User: The target is a phage tail assembly protein from Clostridium.

Target sequence: MENNIEIIGTGTLKLKRPISIDGKETNEIKYDFDKLTGMDIEEVFKEATRSGYMISASYELDPIIGGRMFAKASDLDFSDVNRLKLKDYTEAANIARAFFIQDSDGNQEESN

Starting minibinder: SEIEIEIIRLFASLVKDISNLLDVYDDFKPKYSEEEAEKLFIKYLRILIRRYRELLEKIIEKYRKEKQ

Model: All structures and outcomes here come from computed predictions, not measurements.

User: With L21I and L40I, does the binder still hold onto the target as well as before?

Model: No, it is predicted to hold less well. Binder Leu21 rests against target Leu61, and binder Leu40 against target Ile101. Isoleucine branches closer to the backbone and may fit less well, but the mutant cannot be placed reliably.

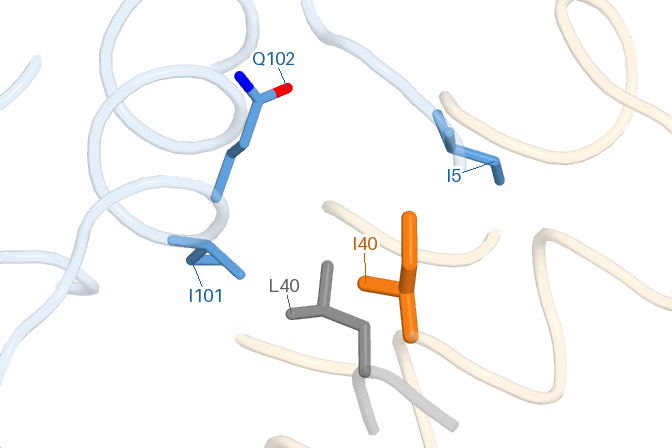
L40I near target Ile5, Ile101 and Gln102, with the old side chain gray, the new one orange and target residues blue. Each close-up shows one of several predicted models, with close polar atoms joined by dashes; some don't hold up in repeat predictions, and the text doesn't count them.

User: Is Y32L with Y52Q an upgrade over the incumbent?

Model: No, a predicted downgrade. Tyr32, in the binder's loop, covers target Ile5 and Ile7, while binder Tyr52 grazes target Ala57 and Ser58. Losing either ring might matter; the mutant's position is uncertain.

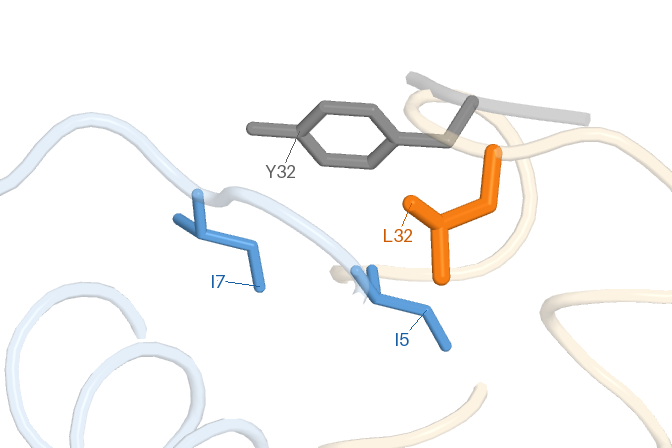
Y32L beside target Ile5 and Ile7.

User: Would D27Y hurt the binder's grip?

Model: No, predicted binding holds steady. On the binder's first helix, Asp27 sits near the like-charged target Glu91. Tyrosine hydrogen-bonds to that glutamate and touches target Asn94 and Ala98, but binder Lys31 loses its salt bridge to Glu91, perhaps cancelling the gain.

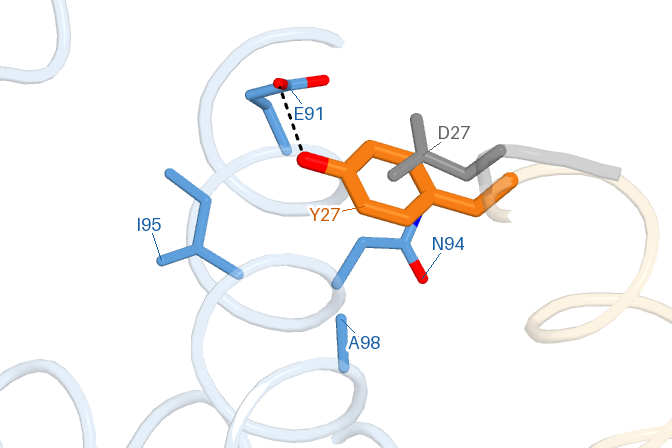
D27Y among target Glu91, Asn94, Ile95 and Ala98.

User: Do E35T and L55E push affinity up or down?

Model: Neither direction, in the prediction. Binder position 35 has no lasting target contact either way, and position 55 gives up only a glancing touch on target Ala57. Both seem peripheral.

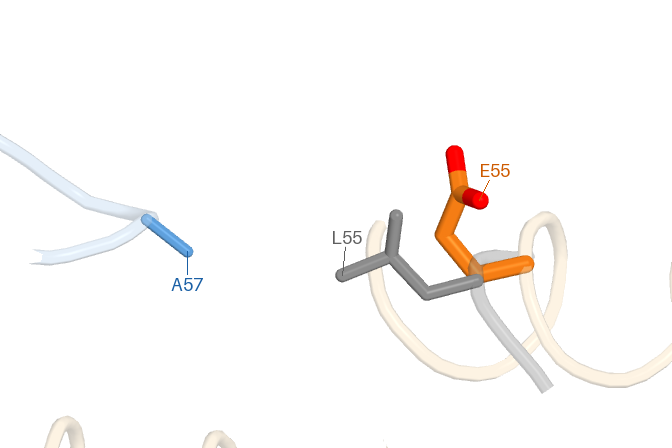
L55E near target Ala57.

User: Is V24I with R51H expected to increase affinity?

Model: No, a decrease is expected. Binder Val24 nestles against target Arg97 and Ile101, while binder Arg51 hydrogen-bonds to target Ser58 and pairs with Glu60. Shorter, mostly neutral histidine probably cannot replace that salt bridge, though isoleucine might also crowd its site. No dependable complex emerges.

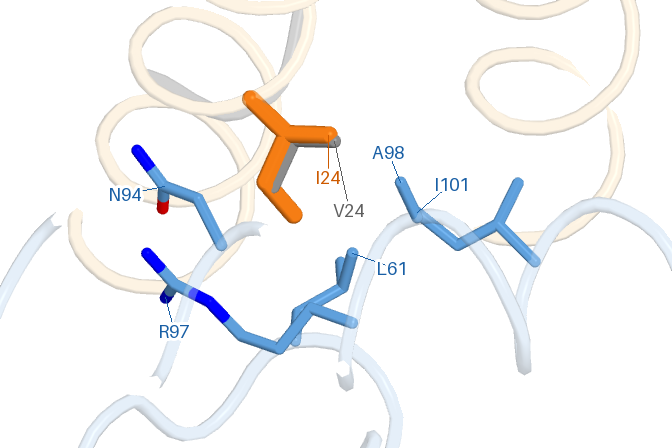
V24I near target Leu61, Arg97 and Ile101.

User: Does D27Y with A37G reduce affinity?

Model: No, predicted affinity seems steady. Binder Tyr27 lies along target Glu91, Asn94, Ile95 and Ala98, again without benefit. Glycine removes only binder Ala37's faint contact with target Ile5.

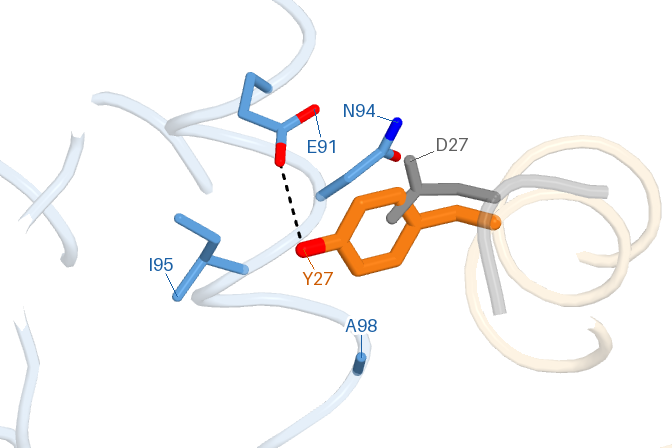
D27Y alongside target Glu91, Asn94, Ile95 and Ala98.

User: Does the Y44W mutant hold on as well as before?

Model: Yes, and it is predicted to hold better, becoming the incumbent. On the binder's second helix, Tyr44 contacts target Glu60, Leu61 and Ile101. Tryptophan keeps those contacts, reaches target Ser104, and trades a hydrogen bond to Glu60 for one to Ile101's backbone, which binder Lys43 now also bonds. A broader ring with an NH donor seems to suit this site.

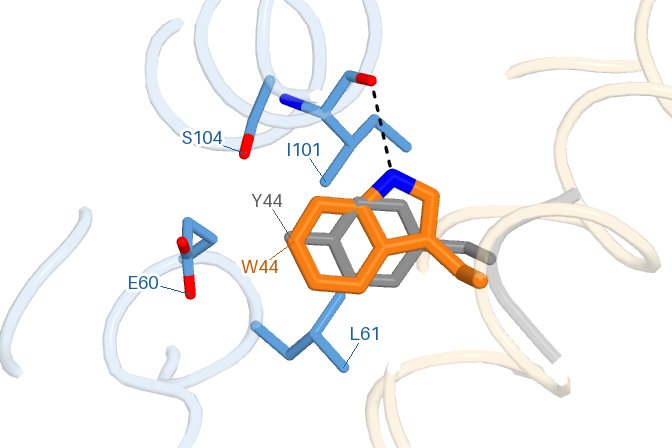
Y44W among target Glu60, Leu61, Ile101 and Ser104.

User: Is Y32F with I47L an upgrade?

Model: No, a predicted downgrade. Binder Tyr32, over target Ile5 and Ile7, loses only its hydroxyl, and binder Ile47, against target Asp105, only changes shape. With no trustworthy placement for the mutant, the contacts don't explain the drop.

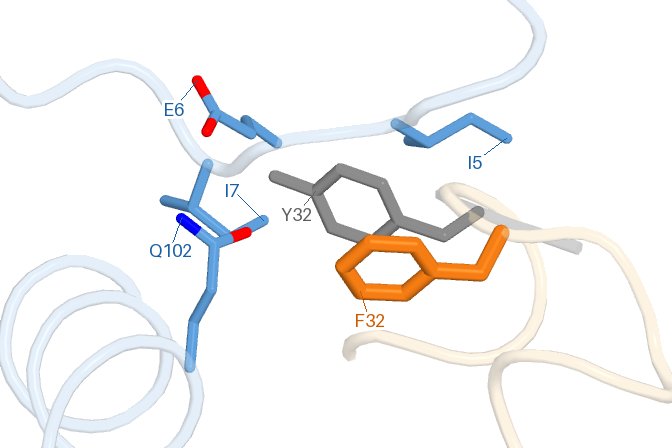
Y32F near target Ile5 and Ile7.

User: Would N20H with W44F hurt the grip?

Model: Yes, it would weaken predicted binding. Binder His20 keeps asparagine's hydrogen bond to the target's Leu61 backbone and adds contact with Pro63. Binder Phe44 touches the same residues as tryptophan but cannot hydrogen-bond to target Ile101. That loss is a plausible cause, though histidine may contribute.

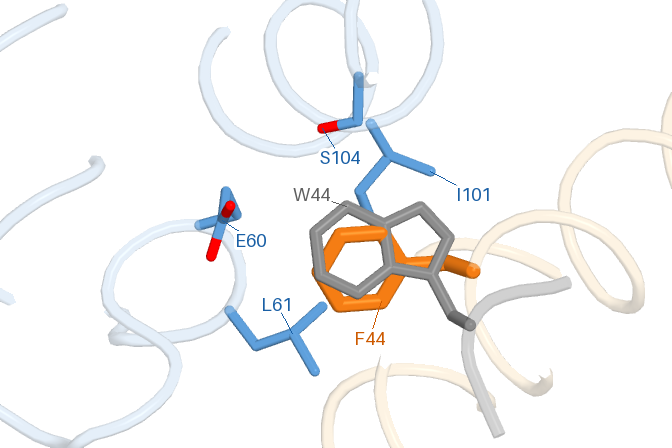
W44F among target Glu60, Leu61, Ile101 and Ser104.

User: Which way do K43R and L48T push affinity?

Model: Up, by a large predicted margin, so both join the incumbent. Binder position 48 exchanges hydrophobic contact with target Leu61 for a hydrogen bond to Ser58, whose polarity suits a small hydroxyl side chain. Binder Arg43 only brushes target Ile101, losing lysine's backbone bonds to Ile101 and Ser104. Contacts also shift along the binder's first helix, so neither mutation can take sole credit.

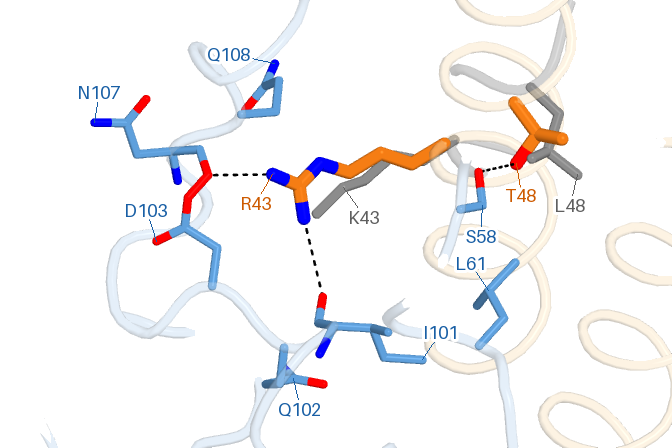
K43R and L48T near target Ser58, Leu61 and Ile101.

User: Is E36D with R51N expected to increase affinity?

Model: No, a large decrease is expected, with no reliable bound arrangement. Binder Arg51 hydrogen-bonds to target Ser58 and the Ala57 backbone and pairs with Glu60. Asparagine lacks its reach and charge, a likely cost, although shortening binder Glu36 beside target Ile5 could also matter.

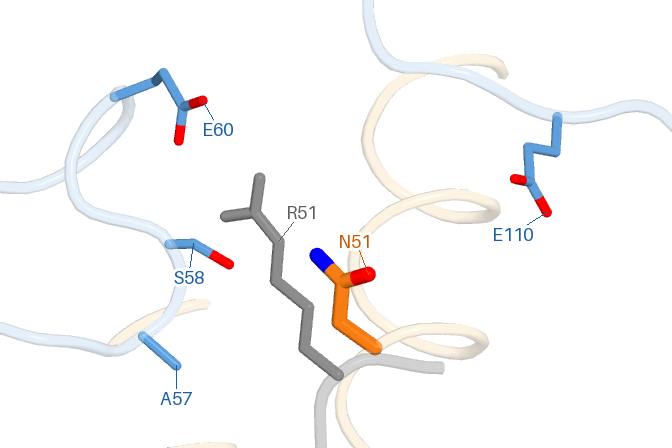
R51N near target Ala57, Ser58 and Glu60.

User: Does R50H reduce affinity?

Model: No, it seems steady in the prediction. Binder Arg50 skims target Ser111, and histidine skims Asn112 instead. These light contacts at the target's tail apparently count for little.

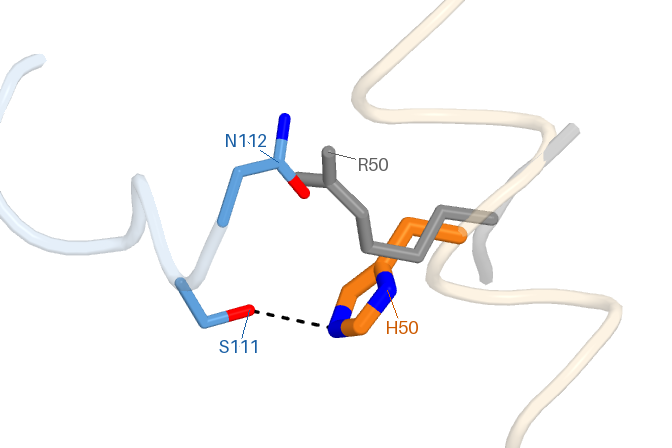
R50H beside target Ser111 and Asn112.

User: With R43A and R50D, does the binder hold on as well?

Model: No, its predicted hold is far weaker and its placement uncertain. The binder's arginines only graze target Ile101 and Ser111, so direct contacts explain little. Removing their positive charges and adding a negative one may be unfavorable near target Asp103, Asp105 and Glu110.

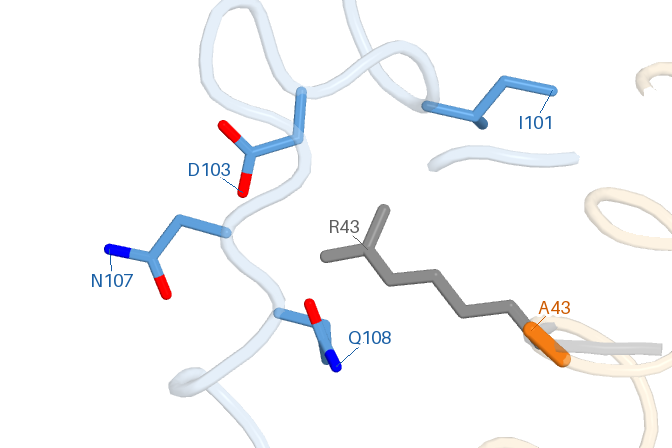
R43A laid onto the earlier design's pose, near target Ile101, Asp103, Asn107 and Gln108.

User: Is N20E with Y32P an upgrade?

Model: No, a large predicted downgrade, without a credible complex. Binder Asn20 touches target Leu61, and glutamate there might be repelled by neighboring Asp62. Proline removes the binder's ring over target Ile5 and Ile7 and could distort the loop.

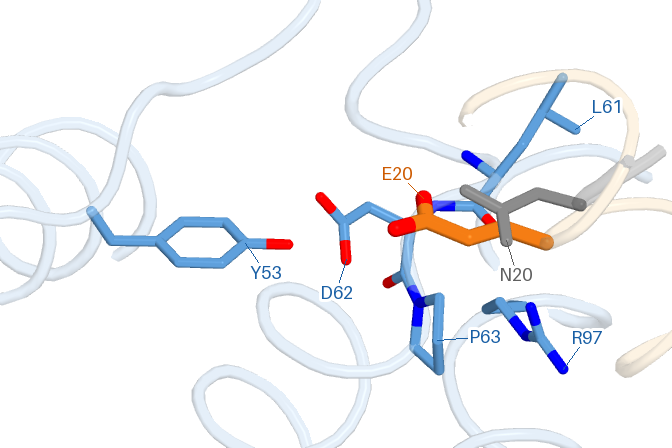
N20E laid onto the earlier design's pose, near target Leu61, Asp62 and Arg97.

User: Would F28L with E36M hurt the grip?

Model: No, it would improve predicted binding, and both enter the incumbent. Binder Leu28 keeps phenylalanine's contact with target Ala98 but leaves Ile101, while binder Met36 drops glutamate's contact with target Ile5. Those losses don't explain the gain; an easier fit or less negative charge against an acidic target might.

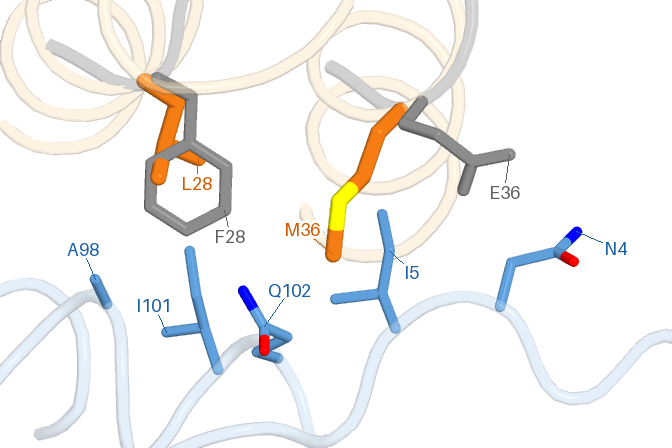
F28L and E36M near target Ile5, Ala98 and Ile101.

User: Do D27Y and R43K push affinity up or down?

Model: Neither, as modelled. Binder position 27 switches its hydrogen bond from target Asn94 to Glu91. At binder position 43, lysine bonds to the target's Ser104 backbone just as arginine now does. That tolerance hints that L48T mattered more in the earlier pair.

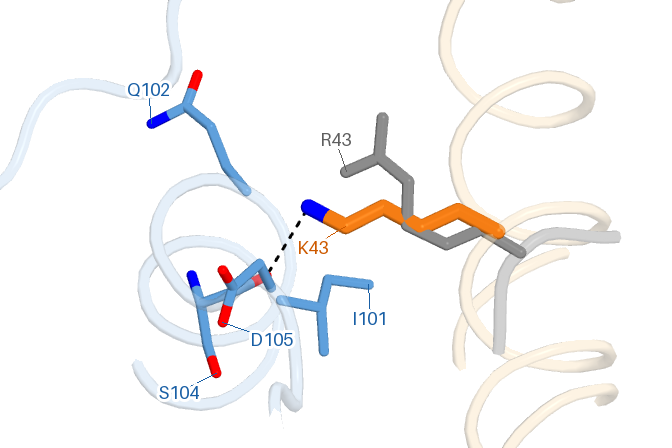
R43K near target Ile101, Ser104 and Asp105.

User: Is K31R with L40G expected to increase affinity?

Model: No, a decrease is expected. Binder Arg31 preserves the salt bridge to target Glu91. Glycine, however, loses binder Leu40's contacts with target Ile101 and Gln102, and binder Trp44's backbone bond to Ile101 disappears. The missing leucine is the likelier cause.

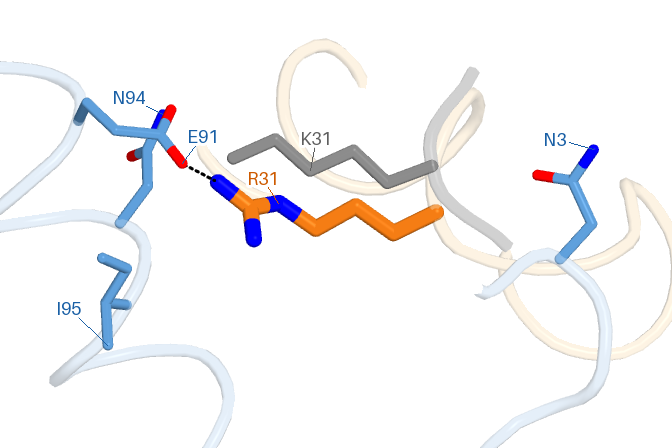
K31R near target Glu91, Asn94 and Ile95.

User: Which design comes out best?

Model: The incumbent carrying F28L, E36M, K43R, Y44W and L48T, which is predicted to bind far better than the start.

Its sequence: SEIEIEIIRLFASLVKDISNLLDVYDDLKPKYSEEMAEKLFIRWLRITIRRYRELLEKIIEKYRKEKQ

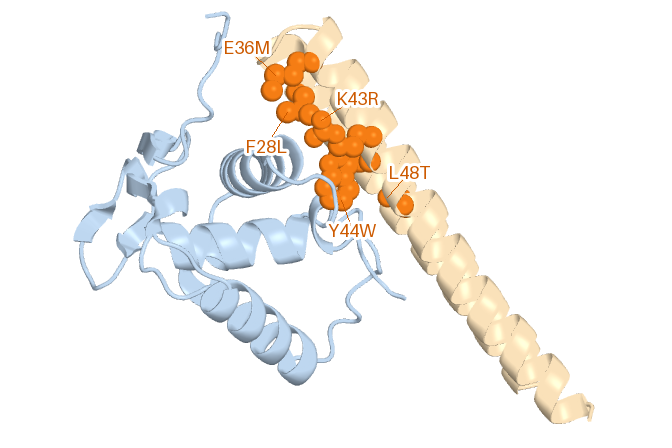
The whole final complex, with the target pale blue, the binder pale orange and side chains that differ from the start as orange spheres.

User: What does this target want from a binder?

Model: The predictions favor a hydrophobic center over target Leu61, Ala98 and Ile101, with the binder supplying leucines at 21, 28 and 40, Val24 beside target Arg97, and tryptophan at 44. Only the tryptophan's benefit is shown by a lone mutation.

Around that center, they favor polar partners. The binder's Asp17, Thr48 and Arg51 hydrogen-bond to the target's Ser56 to Ser58 loop, and its Lys16, Lys31 and Arg51 pair with target Asp62, Glu91 and Glu60, respectively. Binder position 43 takes lysine or arginine, while 27, 35, 37, 50 and 55 tolerate the neutral or peripheral changes described.

The predictions argue against shortening binder Arg51, replacing Leu40 or Tyr32, and adding acids at 20 or 50. Those warnings all come from double mutants, so the blame on any one position remains an inference.